Researcher: Here are the two sequences, starting with the target, a single-stranded DNA-binding protein from the Terrabacteria group.
Target: MAVRGLNKVFLIGNLGADPEMRYTPSGRAVTTFRLAVSRTWKDPNTGEQQQDTQWFRVVAWAQLAEICNRYLSRGRQVFVEGRLQTRSWEGQDGTRRYVTEVVAQDVVLLGAAPAVAEELPAIDLGVPPEEGLEEEEELPF
Starting binder, a nanobody: QVQLQESGGGLVQAGGSLRLSCAASGSPVSENIVTWYRQAPGKQREWVATMLRSGQKLYASSVEGRFTLSRDNAKNTVYLQMNSLKPEDTAVYYCNLMRSGRDYWGQGTQVTVSS

The predicted pose of the binder on its target:
């Protein structure tokens, strides 16, 4: 019996820019977008409001890619269920580079168009090359 | 093996209604993204409607307000209720189930709307 782990991510956040859809050489649709997930708390010592925003690169495949590309846009709030996937490539300088992405398994489109995250800043997280970007088949449990 | 059977197509006058069924075996419909496509002769396949695993329903603008998705988990079946049908809805309708990078297609069911 093969040993199986658990790899699951749940995010609610807002898109930093419109999604980008393209097709792999094999003809499969893939859509990527960047999701801002913010938290706010009070510093218990000073009472001052603190905020942290984490950015996630989300990858959606096939029919889900088409749905994301059609219905999501900059600022839209979305729930994403997915898994983490780290991929690597060799940079032009010969060093091994890595990116960790959330591979979406499902989404829930939230709310009406948001007044959103108050004009989220454009964030240039870089665009990793597509080297090593592959859709993985999930095994049955 | 996952297998899909579409049914419920037929000939109907404009303004009429049909309910399409997509019955699945080998995988629960509740664990899949279920999508209806349609294809008229000589035309590209067109997205019609999608039910996400959460049950959220999305429709093409051409059918919104006229078509309604529903799901019966006990029968492992997704339905497409098509009301106020128009001649331009004439096509073969295909059901697609997708789960984590794998998808499966049915054979299609013909819908013909006469004027």
């Amino acid at each position: 019996m093969a040993v199986r782990g658990l790899n699951k991510v749940f995010l609610i956040g807002n898109l930093g820019a419109d999604p980008e859809m393209r097709y792999t050489p094999s003809g499969r649709a893939v859509t990527t977008f960047r999701l801002a997930v913010s938290r706010t708390w009070k510093d218990p010592n000073t009472g001052e409001q603190q905020q942290d925003t984490q950015w996630f690169r989300v990858v959606a495949w096939a029919q889900l890619a088409e749905i994301c590309n059609r219905y999501l846009s900059r600022g839209r709030q979305v729930f994403v269920e997915g898994r983490l996937q780290t991929r690597s490539w060799e940079g032009q300088d010969g060093t091994r580079r890595y990116v960790t992405e959330v591979v979406a398994q499902d989404v829930v489109l939230l709310g009406a168009a948001p007044a959103v995250a108050e004009e989220l800043p454009a964030i240039d997280l870089g665009v990793p090359p597509e080297e090593g970007l592959e859709e993985e088949e999930e095994l049955p449990f | 093996q996952v297998q899909l059977q579409e049914s419920g197509g037929g000939l109907v006058q404009a303004g009429g209604s049909l309910r399409l069924s997509c019955a699945a075996s080998g995988s629960p419909v509740s664990e899949n993204i279920v999508t209806w496509y349609r294809q008229a002769p000589g035309k590209q396949r067109e997205w019609v409607a999608t039910m996400l695993r959460s049950g959220q329903k999305l429709y093409a603008s051409s059918v919104e307000g006229r078509f309604t998705l529903s799901r019966d988990n006990a029968k492992n079946t997704v339905y497409l209720q098509m009301n106020s049908l128009k001649p331009e809805d004439t096509a073969v309708y295909y059901c697609n189930l997708m789960r984590s990078g794998r998808d499966y297609w049915g054979q299609g069911t013909q819908v013909t709307v006469s004027s």
Residues are numbered sequentially along each chain. Where does the binder sit?

Modeller: On a target helix carrying Q63, L64, I67, R70 and Y71, the neighbouring strands with E81, R83 and D106 to L109, and an acidic stretch, E136 to E138. The binder's CDR2 covers the strands and the helix's greasy side: L52 meets the target's V107, L58 meets I67, Y71 and L109, and R53 pairs with E81. Its CDR3 reaches Q63 and the acidic stretch. All of this, structures and outcomes alike, is computed; nothing has been measured at the bench.

Researcher: Start with R53Y plus R102H. In CDR2, R53 forms a salt bridge with the target's E81 and touches D106; in CDR3, R102 forms one with E137. In what direction, if any, would the pair move binding to the target?

Modeller: Downward, and by a lot, in the predictions. The model gives no pose it trusts, so the new contacts can't be read. Tyrosine has no positive charge to offer E81, which may contribute, but the two changes aren't separated. The starting design remains the best design so far.

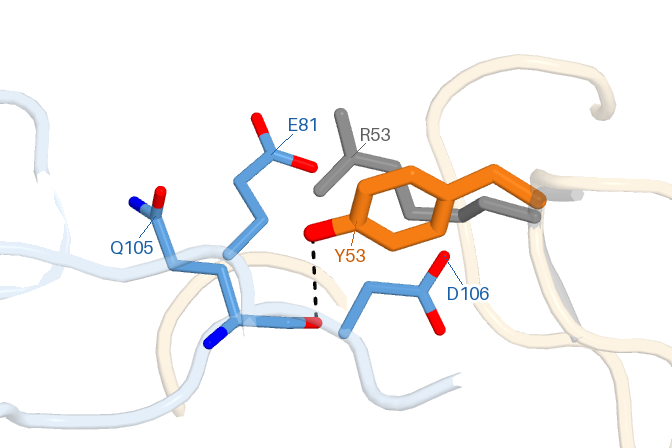
R53Y near the target's E81, Q105 and D106, with the old side chain gray, the new one orange and the target blue. In every panel, a dashed line is a polar contact in that particular model; the description keeps to bonds found in a majority of the models.

Researcher: Next, R53T with L58Y. R53 has the same acidic partners, and L58, also in CDR2, lies against the target's I67, Y71 and L109. What happens to binding in this mutant?

Modeller: It likely goes down, again by a large margin. The pose is too uncertain to interpret. Threonine, like tyrosine, is uncharged at 53, so a lost salt bridge is a plausible part of the cause; tyrosine at 58 can't be judged separately. Neither change is kept.

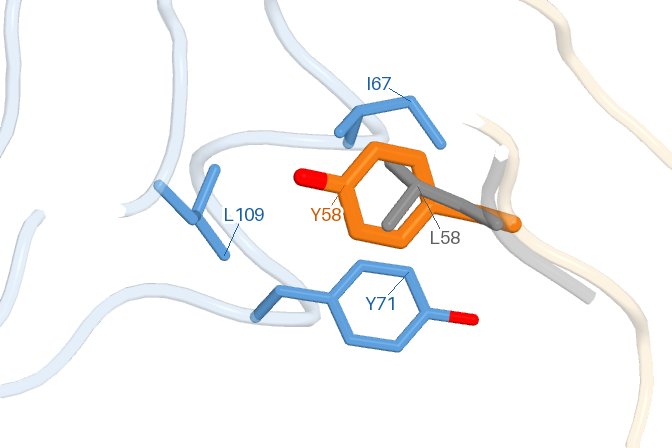
L58Y beside the target's I67, Y71 and L109.

Researcher: Now I33L and M98V. I33 in CDR1 touches the target's L64, and M98 in CDR3 touches A62 and Q63. Will these let the binder engage the target more strongly?

Modeller: No, far less strongly, as modelled. There is no reliable pose, and the contacts don't explain the size of the drop: both changes swap one greasy side chain for another. The best design so far keeps I33 and M98.

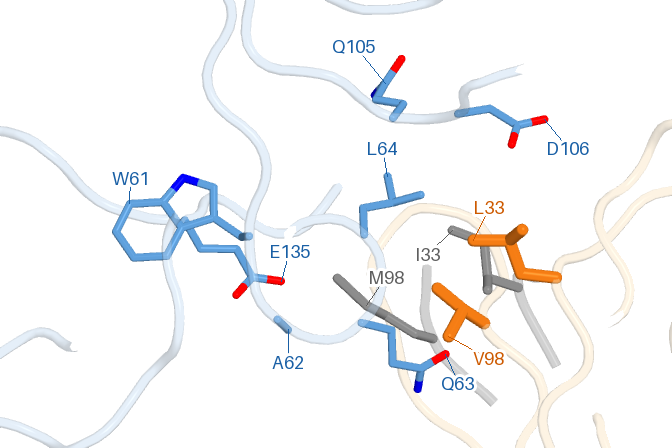
M98V and I33L near target residues including W61, A62, Q63 and L64.

Researcher: Take L52M alone. L52 is the CDR2 leucine against the target's V107. Is it a neutral change as far as binding goes?

Modeller: No, it's predicted to be detrimental, though less drastically than the pairs above. Methionine is greasy too, yet the model can't settle on a pose, so the contacts offer no reason. Leucine stays.

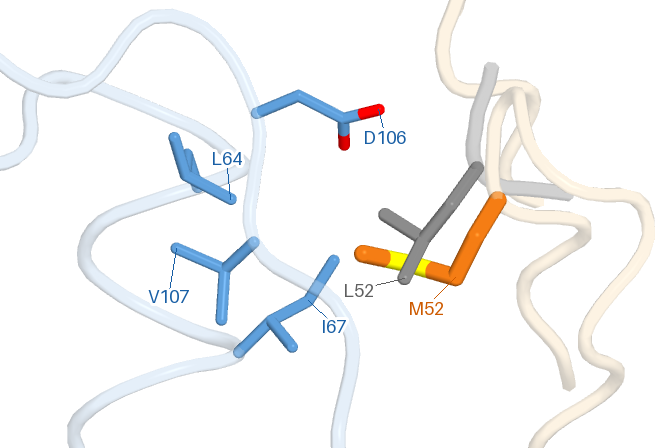
L52M near the target's L64, I67, D106 and V107.

Researcher: I only have budget for variants that improve binding. Does L52R with Q56I qualify? L52 still meets V107, while the side chain of Q56, also in CDR2, hydrogen-bonds to the backbone of the target's L109.

Modeller: It doesn't; predicted binding goes down sharply. No dependable pose emerges. A charged arginine is a poor match for greasy V107, and isoleucine can't make glutamine's hydrogen bond, so either change could hurt. Both are dropped.

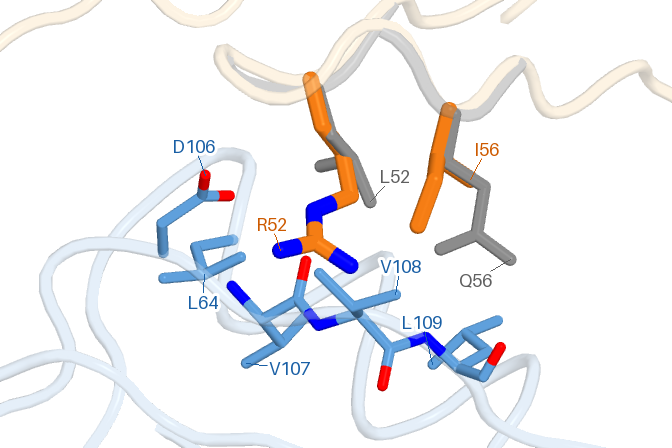
L52R and Q56I, laid onto the earlier design's pose, near the target's D106, V107, V108 and L109.

Researcher: Then S100D in CDR3. S100 hydrogen-bonds to the target's E138, in the acidic stretch. In what direction, if any, would an aspartate there move binding?

Modeller: Upward, and strongly, by prediction. D100 now hydrogen-bonds to the target's Q105 instead of E138. Exchanging an acidic neighbour for a polar, uncharged one plausibly suits an aspartate. Elsewhere, Y37 gains a hydrogen bond to E66 and N96 packs against Q63, while M98 loses A62. This mutant becomes the best design so far.

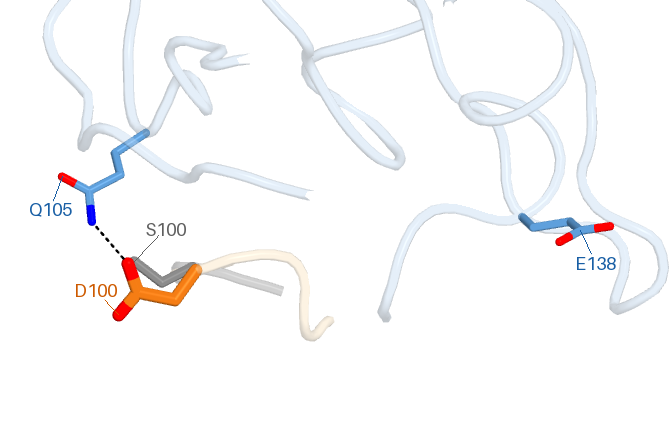
S100D near the target's Q105 and E138.

Researcher: Building on that, L58V. L58 fills the space between the target's I67, Y71 and L109. What happens to binding with the smaller valine?

Modeller: It likely goes down, by a plain margin. V58 keeps only Y71, losing I67 and L109. The likely reason is size: valine is too short to cover all three. L58 stays.

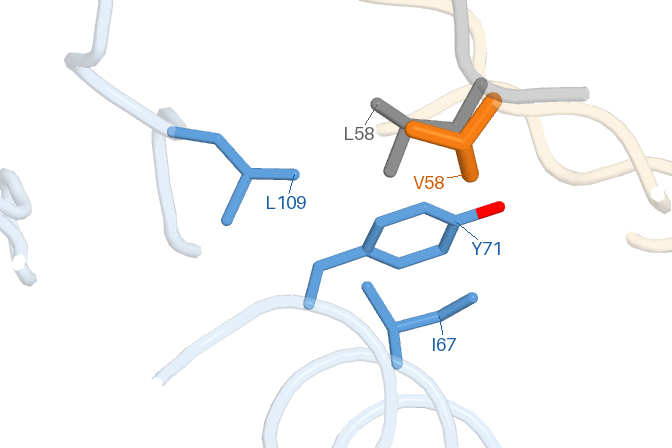
L58V beside the target's I67, Y71 and L109.

Researcher: And L58I, which has as many carbons as leucine but branches closer to the backbone? Will it let the binder engage those three residues more strongly?

Modeller: No, much less strongly, the model expects. I58 holds on to Y71 and L109 but loses I67, so shape seems to matter as well as greasiness. The contacts don't explain why it ranks so low when it keeps more of them than valine. L58 stays again.

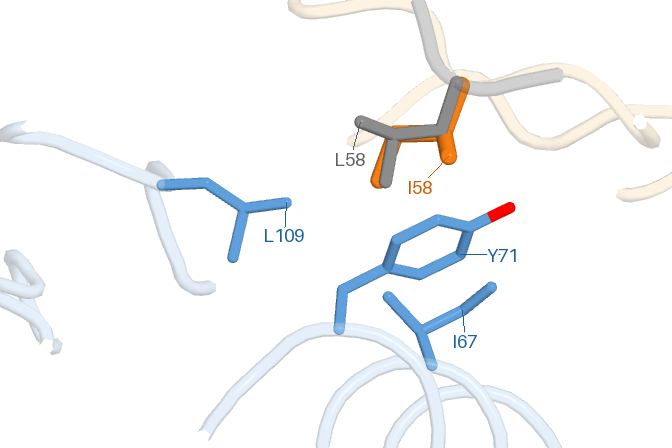
L58I beside the target's I67, Y71 and L109.

Researcher: Try R53K with L58F. R53 bridges to the target's E81 and also makes a backbone hydrogen bond to D106; L58 has its three greasy partners. Is the pair neutral as far as binding goes?

Modeller: No, it's predicted to be beneficial, by a plain margin. K53 repeats every contact R53 made, and F58 touches the same I67, Y71 and L109. A broad aromatic ring probably suits that greasy patch, though the pair can't be credited separately. D100 also gains a salt bridge with R83, while Y37 loses its contacts with Q63 and E66. Both changes carry forward.

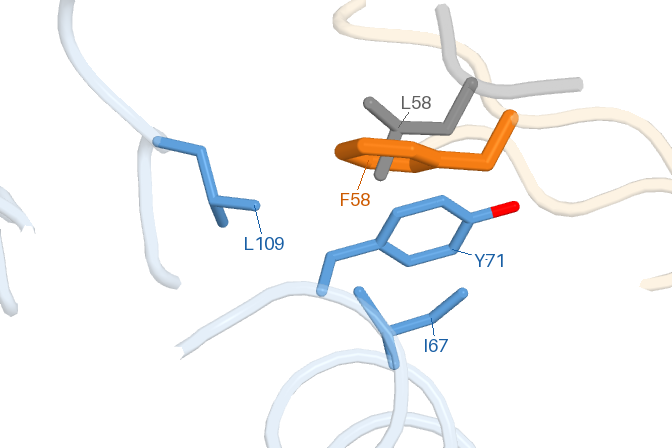
L58F beside the target's I67, Y71 and L109.

Researcher: On the same budget, does S54G with D100E qualify? S54 in CDR2 gives a backbone hydrogen bond to the target's D106, and D100 bridges to R83.

Modeller: It doesn't; predicted binding is flat. G54 keeps its hydrogen bond, which comes from the backbone anyway. E100 loses R83 and ends up near E136, a like charge. New contacts from L52 to I67 and Y59 to Y71 may offset that. The best design so far is unchanged.

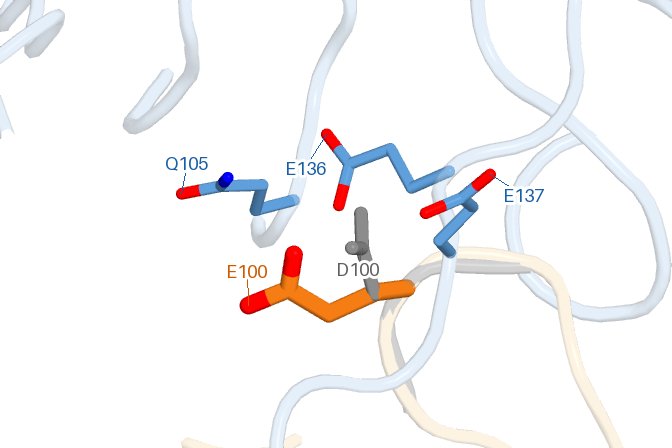
D100E near the target's Q105, E136 and E137, with the old binder laid onto the new pose.

Researcher: Now L52F and K53L together: L52 against the target's V107, K53 bridging to E81. In what direction, if any, does binding move?

Modeller: Downward, by a large computed margin, with no trustworthy pose. Leucine at 53 removes the charge that faces E81, a likely cost, but phenylalanine at 52 may be just as much to blame. Neither is adopted.

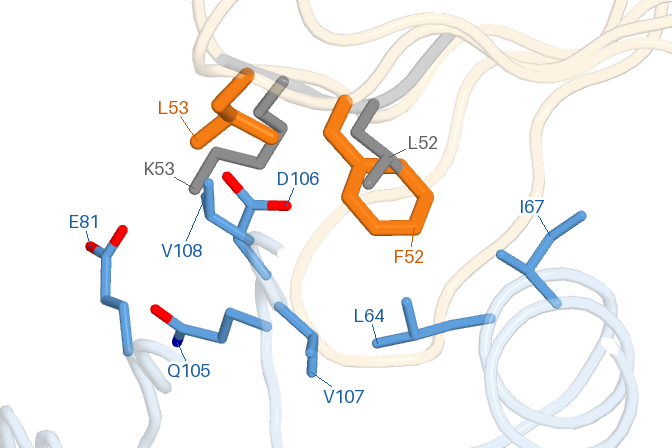
L52F and K53L near target residues including E81, D106 and V107.

Researcher: L52F again, this time with Y59E. Y59, at the edge of CDR2, only grazes the target's Y71. What happens to binding in this mutant?

Modeller: It likely goes down, and far. The pose is again unresolved. Y59 has little contact to lose, so L52F looks the likelier culprit, but that's an inference from two pairs, not an isolated result. L52 and Y59 remain.

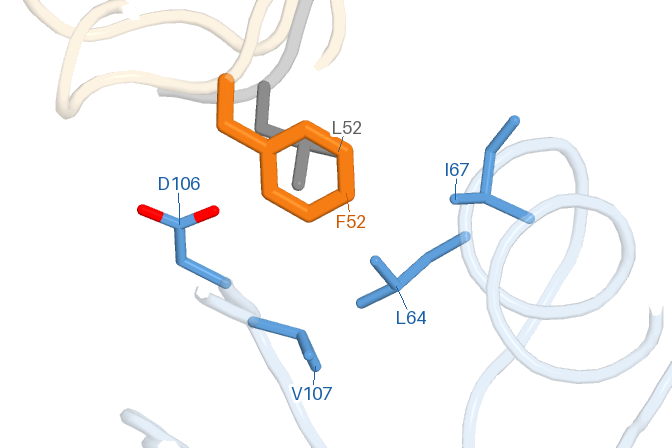
L52F near the target's L64, I67, D106 and V107.

Researcher: What about going smaller, L52A, with D100E? L52 touches V107 and D100 bridges to R83. Will that let the binder engage the target more strongly?

Modeller: No, far less strongly, in the model's estimate. No pose is firm enough to read. D100E is also in the flat pair with S54G, so suspicion falls on alanine, which leaves less greasy surface for V107. The best design so far stands.

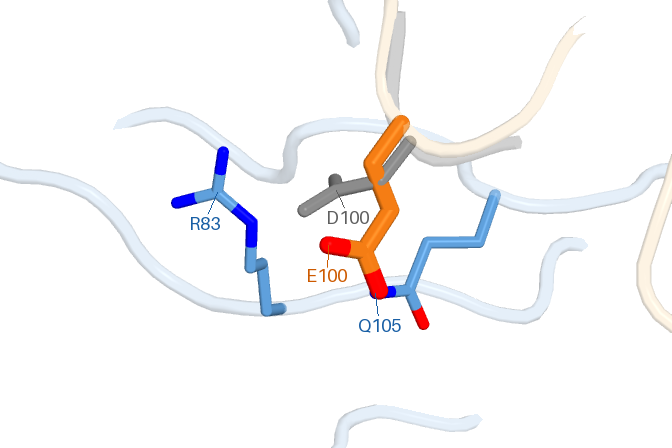
D100E, laid onto the earlier design's pose, near the target's R83 and Q105.

Researcher: D103N by itself. D103 in CDR3 hydrogen-bonds to the target's Q63, and asparagine is similar in size but uncharged. Is it neutral?

Modeller: No, it's predicted to be detrimental, by a plain margin. N103 keeps the bond to Q63, but D100 loses its salt bridge with R83, even as R102 regains E137. Losing a negative charge near a basic part of the target may be the cost. D103 stays.

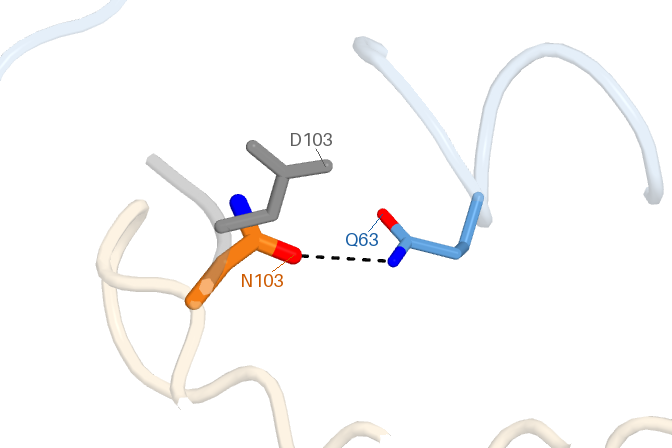
D103N near the target's Q63.

Researcher: Does N96H with D103E earn a place in that budget? Both N96 and D103, in CDR3, hydrogen-bond to the target's Q63.

Modeller: It doesn't; binding is expected to be flat. H96 has no steady partner, but E103 forms a salt bridge with R28, opposite charges meeting, and T50 picks up Q63. Against that, D100 loses R83 and M98 loses Q63. Gains and losses seem to cancel, and neither change is kept.

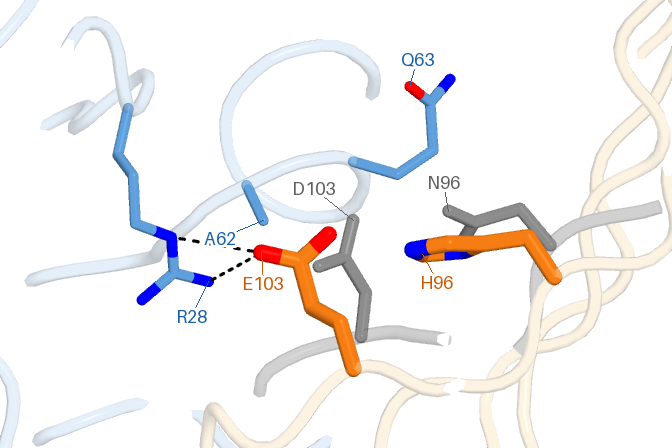
D103E and N96H near the target's R28, A62 and Q63.

Researcher: Now F58L with G101K. F58 covers I67, Y71 and L109; G101 in CDR3 offers only a backbone hydrogen bond to the target's R28. In what direction, if any, does this move binding?

Modeller: Downward, by a large predicted margin. L58 still touches all three greasy residues. K101 keeps the backbone bond and reaches W61 and E136, but its positive charge sits close to R83, a probable penalty. N96 also loses its bond to Q63. The two changes can't be untangled, and both are rejected.

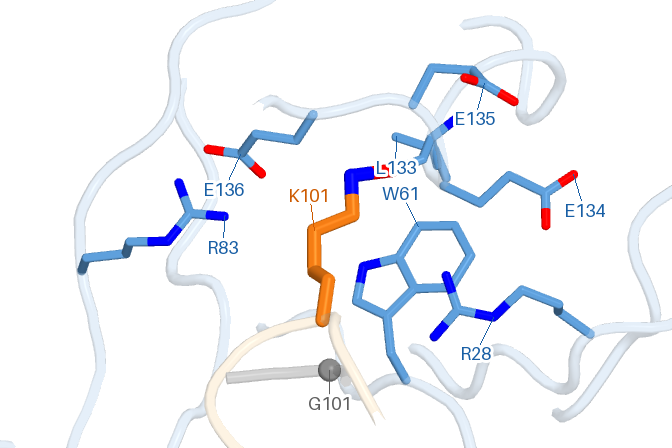
G101K near target residues including R28, W61, R83 and E136.

Researcher: And S54R with G101I? S54 and G101 each give the target just a backbone hydrogen bond, to D106 and R28 respectively. What happens to binding?

Modeller: It likely goes up, by a plain margin. Both backbone bonds survive. R54 adds salt bridges to E81 and D106 and packs against F79 and V108; I101 packs against W61 and E136. Positive charge facing two acids is a sensible reason for a gain, though I101 may share the credit. Both changes are carried forward.

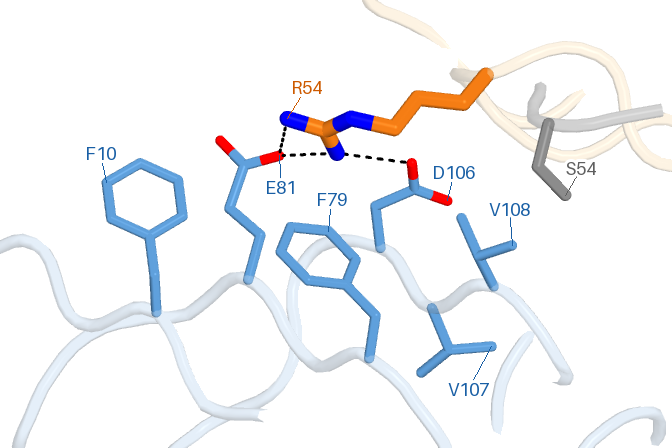
S54R near the target's F79, E81, D106 and V108.

Researcher: So which design is the overall best?

Modeller: This last one, predicted to bind far better than the start. It carries R53K, S54R, L58F, S100D and G101I.
Final binder: QVQLQESGGGLVQAGGSLRLSCAASGSPVSENIVTWYRQAPGKQREWVATMLKRGQKFYASSVEGRFTLSRDNAKNTVYLQMNSLKPEDTAVYYCNLMRDIRDYWGQGTQVTVSS

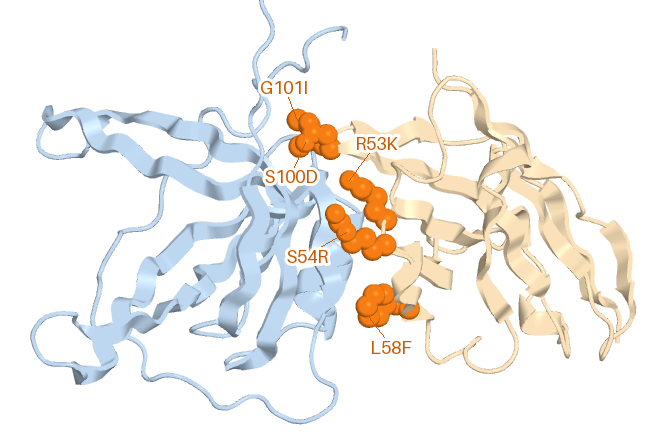
The whole final complex, with the target pale blue, the binder pale orange and the side chains that differ from the start as orange spheres.

Researcher: What does this target want from a binder?

Modeller: The predictions favor positive charge at 53 and 54, facing the target's E81 and D106. Lysine or arginine serves at 53, while every mutant with an uncharged residue there falls far, always alongside another change. At 58 they favor a large greasy side chain over I67, Y71 and L109: phenylalanine looks best, though it arrives with R53K, and valine and isoleucine fall short on their own. Leucine at 52 is best left alone, since every replacement tried there ranks lower, methionine even by itself.

In CDR3, aspartate at 100 is the clearest single gain, near Q105 and R83. An acid at 103 also seems worth keeping. At 101, isoleucine against W61 looks favorable, but it's tested only with S54R. Avoid placing positive charge close to R83, and be wary of altering I33 and M98, which are tried only together and fare badly.